Tuning a minibinder against a cofactor biosynthesis protein

The target is a dinitrogenase iron-molybdenum cofactor biosynthesis domain-containing protein.

Target sequence: MIINSTSFKSITVDGKEYPYDIWIFADGTVKERNRNHEFTLEEFETITKGGPEVLIIGTGQYGVVKISEEVFKAAKEKAIEIIYDKTPEAIKRFNEVQGKKMAAAIHTTC

Starting binder: QNARISRRQYRDFMRDLREYDLFGAAQGKLKPSQQSPRFRRRANRRLRRRIRRLARQGASQKQLGEAVDAFMRRLLQ

This is the structural model for those sequences.
Amino acid sequence: MIINSTSFKSITVDGKEYPYDIWIFADGTVKERNRNHEFTLEEFETITKGGPEVLIIGTGQYGVVKISEEVFKAAKEKAIEIIYDKTPEAIKRFNEVQGKKMAAAIHTTC
Amino acid sequence: QNARISRRQYRDFMRDLREYDLFGAAQGKLKPSQQSPRFRRRANRRLRRRIRRLARQGASQKQLGEAVDAFMRRLLQ
């Protein structure tokens, strides 16, 4: 799976454009993520159901998504590595990770 | 992928553009002259006008998103 590109309110995965925020589940399923500027423990539990080793969080082009402290604690307890950055950088990190089960939560606006 | 943005998608796009404060989100990178409320109002109007024009010309969702990004890059140089 390759994340090809992103722009305001747009992200392309395996050649398909999604005009909204997305989740990528560990099984490769892509679903619409609700617009939200906070990444909560509830969202973490949802996106990690497939038991990923790495969770990529794209926080928007200017990084406005805030990740709750309890998410980092939960990830550590489950041995899930969180990699987060502004969305243009986060998709590069997604494409660079090799040989691990991955999930992603990606904000495509600010 | 080259399909013209739909009326519903355009409405959602413009709603997000109005509701998200792109210039506030970029505040740490703005020059002092670009931080005034007047500058922000003018910049927002210019951006929305450009997006409307491109949409009337048949732009896709992706093309409009790229235009927003390009506008912001020029502003932040």
């Amino acid at each position: 799976m390759i994340i090809n590109s992103t722009s305001f309110k747009s992200i392309t995965v395996d050649g398909k454009e999604y005009p909204y925020d997305i989740w990528i589940f560990a099984d490769g399923t892509v679903k619409e993520r609700n617009r939200n500027h906070e990444f909560t423990l509830e969202e973490f539990e949802t996106i990690t159901k497939g038991g990923p080793e790495v969770l990529i969080i794209g926080t928007g082009q200017y990084g406005v998504v805030k990740i709750s402290e309890e998410v980092f604690k939960a990830a550590k307890e489950k041995a899930i590595e969180i990699i987060y950055d502004k969305t243009p950088e986060a998709i590069k990190r997604f494409n660079e990770v090799q040989g691990k089960k991955m999930a992603a939560a990606i904000h495509t606006t600010c | 992928q080259n399909a013209r943005i739909s009326r519903r998608q355009y409405r959602d796009f413009m709603r997000d553009l109005r509701e998200y404060d792109l210039f506030g989100a970029a505040q740490g990178k703005l020059k002092p002259s670009q931080q005034s409320p007047r500058f922000r109002r003018r910049a927002n109007r210019r951006l929305r006008r450009r997006i409307r024009r491109l949409a009337r010309q048949g732009a896709s969702q992706k093309q409009l998103g790229e235009a927003v990004d390009a506008f912001m890059r020029r502003l932040l140089q």

All structures here are computed, and each mutation's effect is inferred from those predictions rather than measured.

Q: What happens when the binder gets glutamate in place of Gln9, phenylalanine in place of Tyr20 and valine in place of Met72?

A: The variant underperforms the starting design in silico, so the start remains the reference. Tyr20, in a binder loop, hydrogen-bonds to the target's Arg35. Phenylalanine lacks the hydroxyl and shifts toward the target's Phe8 and Tyr62. That may be the cost, though the three mutations cannot be separated.

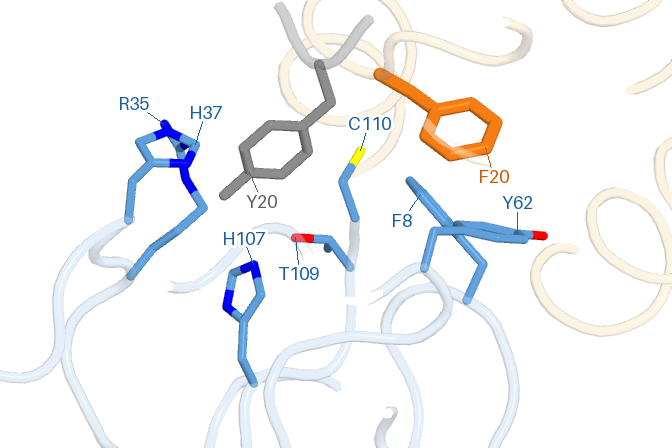
Phenylalanine (orange) in place of Tyr20 (gray), with target residues in blue, including Phe8, Arg35 and Tyr62. The close-ups each come from a single predicted structure, whose polar contacts are dashed; the text counts only contacts that most of the models share.

Q: What about aspartate in place of Glu66, lysine in place of Val68 and serine in place of Asp69, all in helix 4?

A: Predicted affinity drops sharply, and the model cannot place the binder reliably. In the reference, Val68 rests against the target's Phe8 and Asp69 hydrogen-bonds to that residue's backbone. Disturbing either could be responsible.

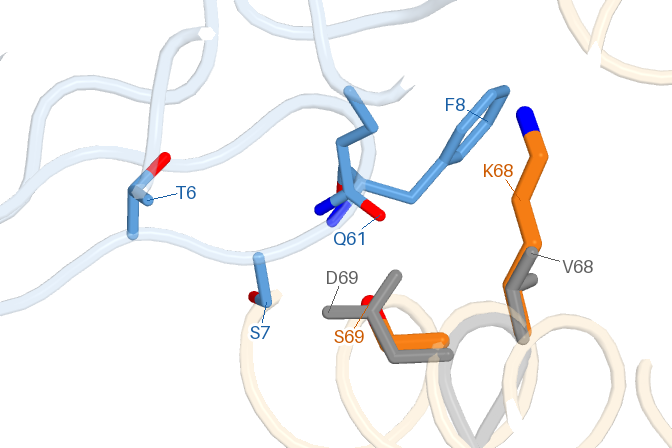
Lys68 and Ser69 overlaid on the reference pose, near target Ser7 and Phe8.

Q: How does arginine in place of Gln9 fare?

A: It is expected to enhance affinity and becomes the reference. Glutamine, in helix 1, only grazes the target's Pro19, whereas arginine lies against the target's Pro19 and Tyr20. Its length and flat tip probably suit that surface.

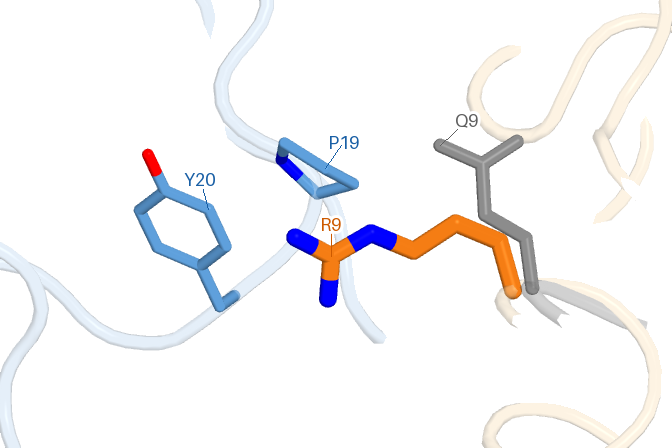
Arginine in place of Gln9, beside target Pro19 and Tyr20.

Q: And tyrosine in place of the binder's Gln61?

A: This underperforms badly in silico, with no dependable binding pose. The helix 4 glutamine hydrogen-bonds to the backbone of the target's Lys9 and Pro19, and tyrosine may be too large for that spot.

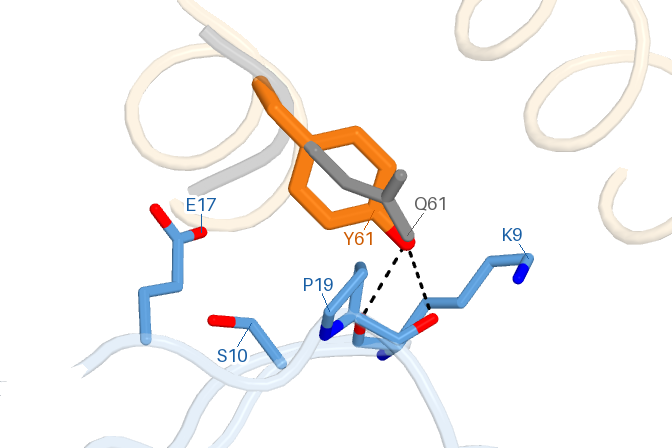
Tyrosine in place of Gln61, near target Lys9, Glu17 and Pro19.

Q: What does isoleucine in place of Leu17 do?

A: Predicted affinity is essentially unchanged, and leucine stays. Isoleucine loosens helix 1's contact with the target's Phe8, apparently at little cost.

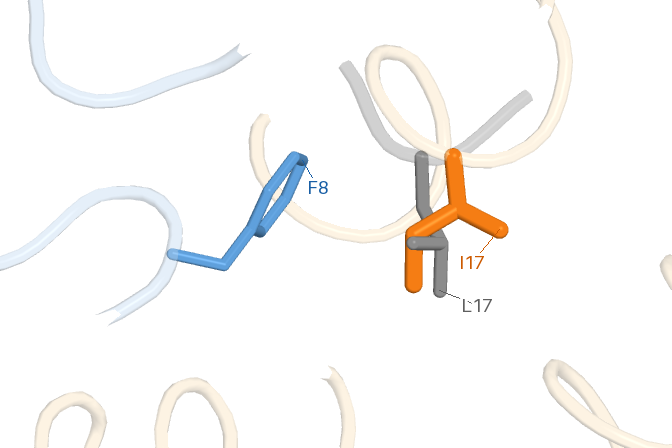
Isoleucine in place of Leu17, beside target Phe8.

Q: What follows from lysine in place of Arg9?

A: The mutation is expected to reduce affinity. Lysine keeps the charge and the contact with the target's Pro19 but loses the target's Tyr20, suggesting that arginine's shape matters.

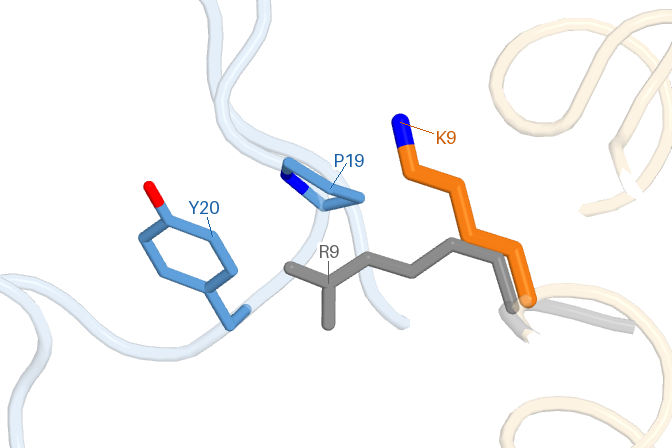
Lysine in place of Arg9, with target Pro19 and Tyr20.

Q: How about leucine in place of the binder's Gln61?

A: It underperforms the reference in silico. Leucine sits against the target's Glu17 and Pro19 but cannot make glutamine's hydrogen bonds, so this site seems to prefer some polarity.

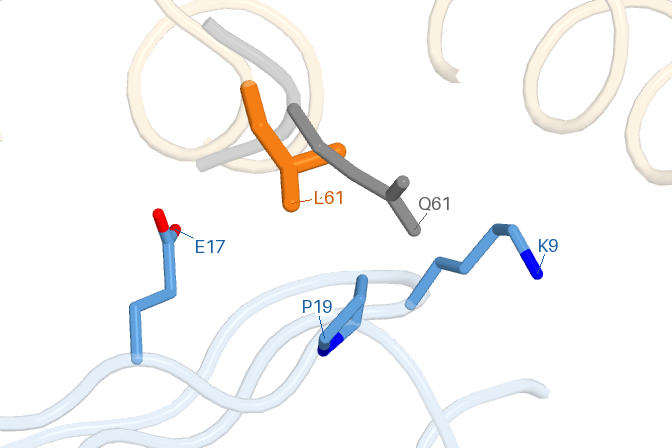
Leucine in place of Gln61, with target Lys9, Glu17 and Pro19.

Q: What comes of lysine in place of Asp16?

A: A large loss of affinity is predicted. The helix 1 aspartate forms salt bridges with the target's Lys9 and Arg35. Lysine removes both and brings a positive charge that they probably repel. The binder's Tyr20 also loses its hydrogen bond to Arg35.

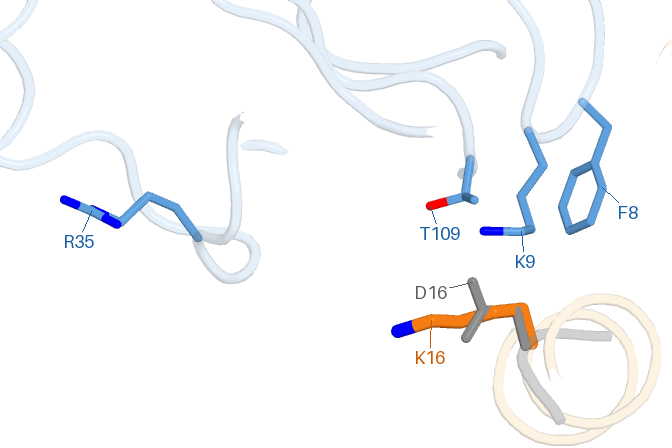
Lysine in place of Asp16, with target Lys9 and Arg35.

Q: What about phenylalanine in place of Arg9, glutamate in place of Lys29 and leucine in place of Gly65?

A: The trio underperforms heavily in silico and yields no trustworthy pose. Gly65 lies just off the target's Ser7 and Phe8, where leucine may not fit. Losing Arg9 could also hurt, and the effect of reversing the charge near the target's Lys86 is unresolved.

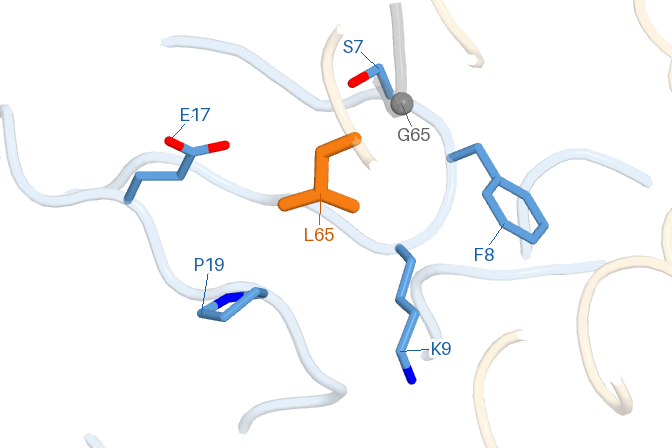
Leucine in place of Gly65, near target Ser7, Phe8 and Lys9.

Q: How does phenylalanine in place of Asp16 fare?

A: It outperforms the reference in silico and is carried forward. Both salt bridges go, but the ring nestles against the target's Phe8, Lys9, Arg35 and Thr109. Lysine and arginine have long hydrocarbon stems, and covering them plausibly pays more than pairing their charges. The binder's Arg9 also leaves the target's Tyr20 and gains a salt bridge with its Glu17.

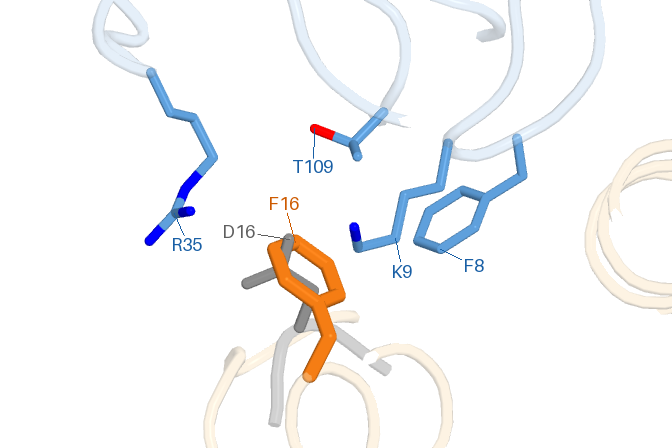
Phenylalanine in place of Asp16, among target Phe8, Lys9, Arg35 and Thr109.

Q: And isoleucine in place of Val68?

A: The two perform about equally in silico, so valine stays. Each touches the target's Phe8, and the extra carbon adds no new partner.

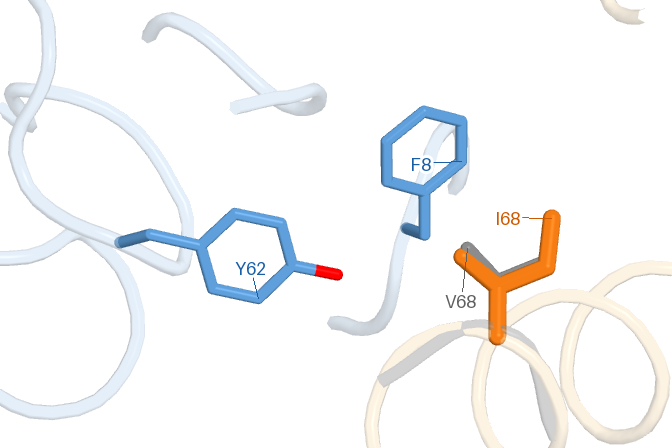
Isoleucine in place of Val68, with target Phe8 and Tyr62.

Q: What does serine in place of Ala26 do?

A: It is expected to reduce affinity greatly, and the pose becomes uncertain. This helix 2 alanine only brushes the target's Val64, too little contact to explain such a drop.

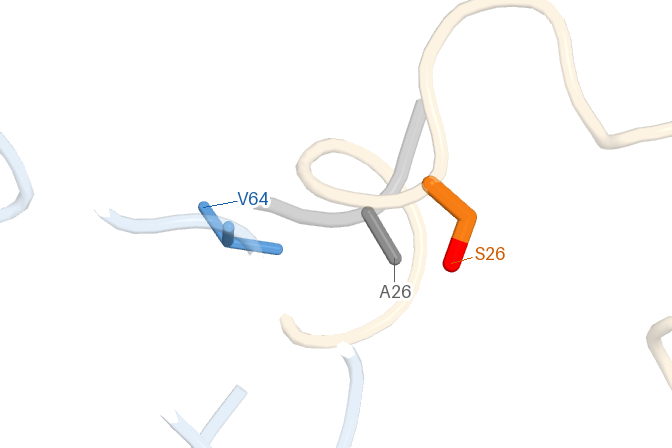
Serine in place of Ala26, overlaid on the reference pose near target Val64.

Q: What happens with phenylalanine in place of Asp69?

A: Predicted affinity falls steeply. The ring touches the target's Ser7, Phe8, Gln61, Tyr62 and Thr109, but gives up aspartate's hydrogen bonds to the Phe8 backbone and Tyr62. Broader packing does not appear to replace those bonds.

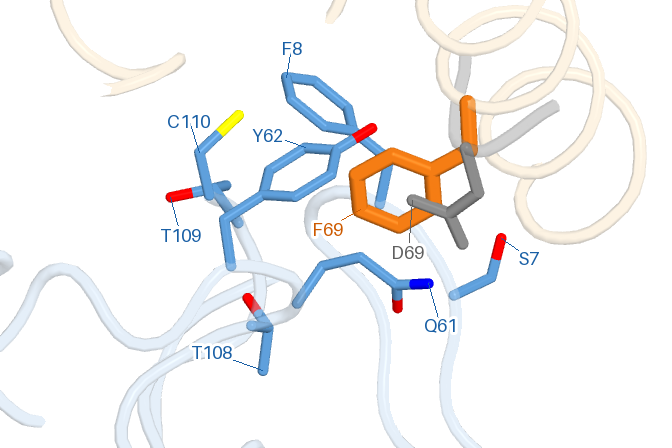
Phenylalanine in place of Asp69, with target Ser7, Phe8, Gln61 and Tyr62.

Q: How about tyrosine in place of Glu66?

A: The variant falls far short of the reference in silico. Tyrosine presses on the target's Ser7, which glutamate hardly reaches, while the binder's Arg9 and Lys62 lose hydrogen bonds to the target's Glu17. The ring may nudge the binder out of position.

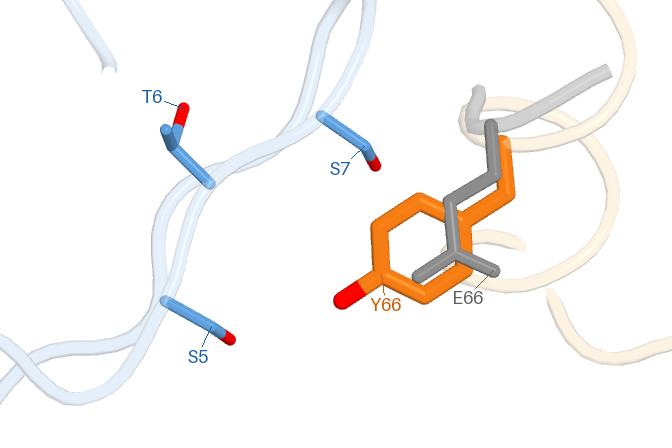
Tyrosine in place of Glu66, beside target Ser5, Thr6 and Ser7.

Q: What comes of methionine in place of Leu17, histidine in place of Gln61 and arginine in place of Lys62?

A: Together they are expected to enhance affinity, and this variant becomes the reference. Methionine reaches the target's Phe8, which leucine by now only skims. Histidine trades a hydrogen bond to the target's Lys9 backbone for one to its Glu17, and also touches its Ser10 and Pro19. Arginine keeps lysine's backbone hydrogen bonds to the target's Ser7 and Glu17. No single mutation can be credited.

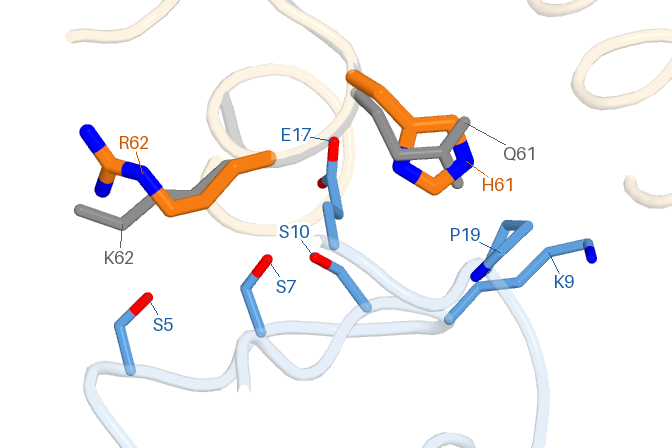
Histidine in place of Gln61 and arginine in place of Lys62, with target Ser7, Ser10, Glu17 and Pro19.

Q: And tyrosine in place of Phe16?

A: It underperforms by a wide margin in silico. Tyrosine keeps the ring's contacts and adds a hydrogen bond to the target's Thr109. However, the binder's Tyr20 comes off the target's Phe8, and His61 loses packing against the target's Ser10 and Glu17. Accommodating the hydroxyl may shift the whole interface.

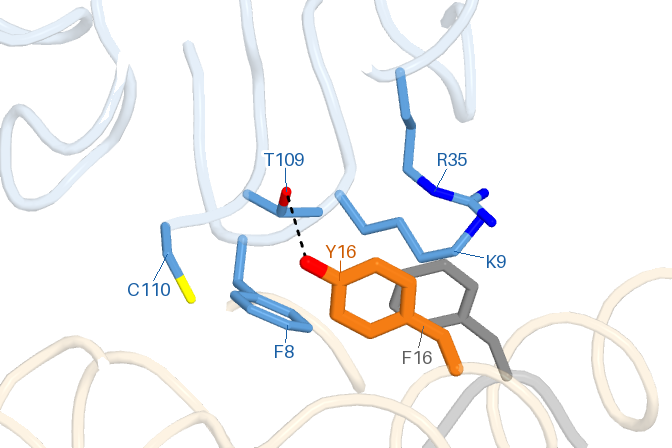
Tyrosine in place of Phe16, with target Phe8, Lys9, Arg35 and Thr109.

Q: What about aspartate in place of Phe16, glycine in place of Ala25 and threonine in place of His61?

A: Much weaker binding is predicted. The salt bridges to the target's Lys9 and Arg35 return, but position 16 loses the target's Phe8, position 25 its Cys110, and position 61 its Ser10 and Glu17. All three side chains shrink, and the blame may be shared.

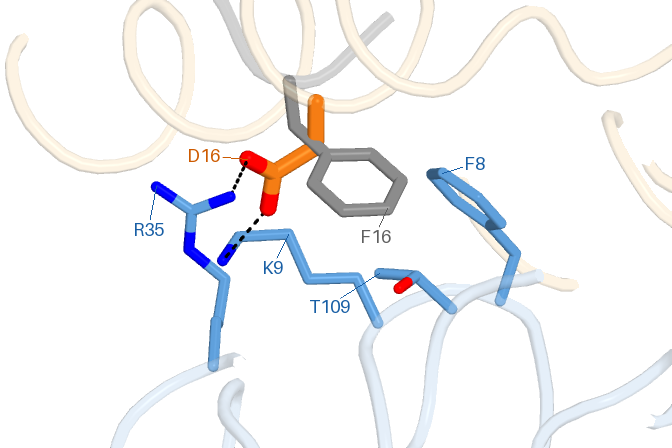
Aspartate in place of Phe16, with the reference binder overlaid on the new pose near target Lys9 and Arg35.

Q: What does glutamate in place of Arg73 do?

A: It is expected to reduce affinity severely, leaving no convincing pose. This helix 4 arginine makes only glancing contact with the target's Gln61 and Pro88, so the contacts do not account for the result.

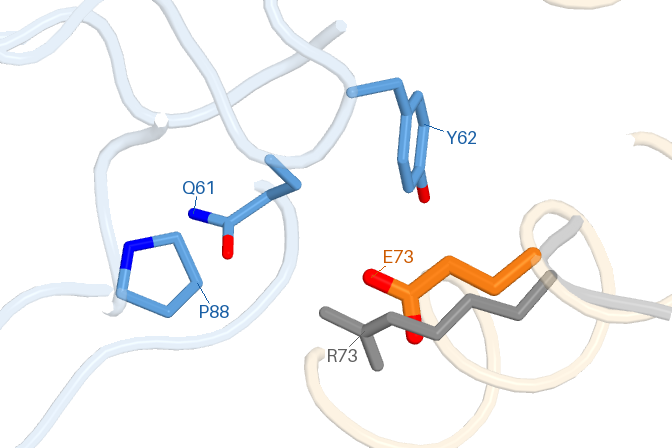
Glutamate in place of Arg73, overlaid on the reference pose near target Gln61, Tyr62 and Pro88.

The best design carries Arg9, Phe16, Met17, His61 and Arg62. It far outperforms the start in silico, with a confidently predicted interface.

Final binder: QNARISRRRYRDFMRFMREYDLFGAAQGKLKPSQQSPRFRRRANRRLRRRIRRLARQGASHRQLGEAVDAFMRRLLQ

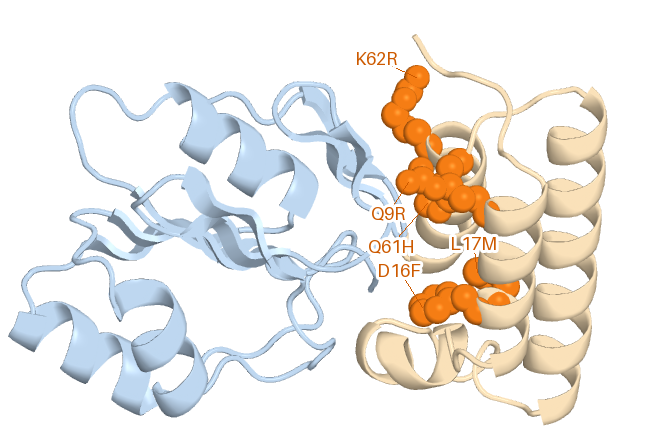
The final complex, with the target pale blue, the binder pale orange and the mutated side chains as orange spheres.

The predictions favor a binder that surrounds the target's Phe8 with nonpolar and aromatic side chains, here Phe16, Met17, Tyr20, Leu22 and Val68. Position 16 does best with phenylalanine, which also covers the target's Lys9 and Arg35, while positions 17 and 68 tolerate isoleucine. The binder's Met72 and Leu76 cover the target's Tyr62, and Ala25 meets its Cys110.

Around that core, the predictions favor specific polar contacts: arginine at 9 and a moderately sized hydrogen-bonding residue such as histidine at 61, both engaging the target's Glu17, and aspartate at 69 for the target's Phe8 backbone and Tyr62. They argue against lysine at 9 or 16, tyrosine at 16, leucine at 61, and bulky rings at 61, 66 or 69. Ala26 and Arg73 look best left alone, despite their faint contacts.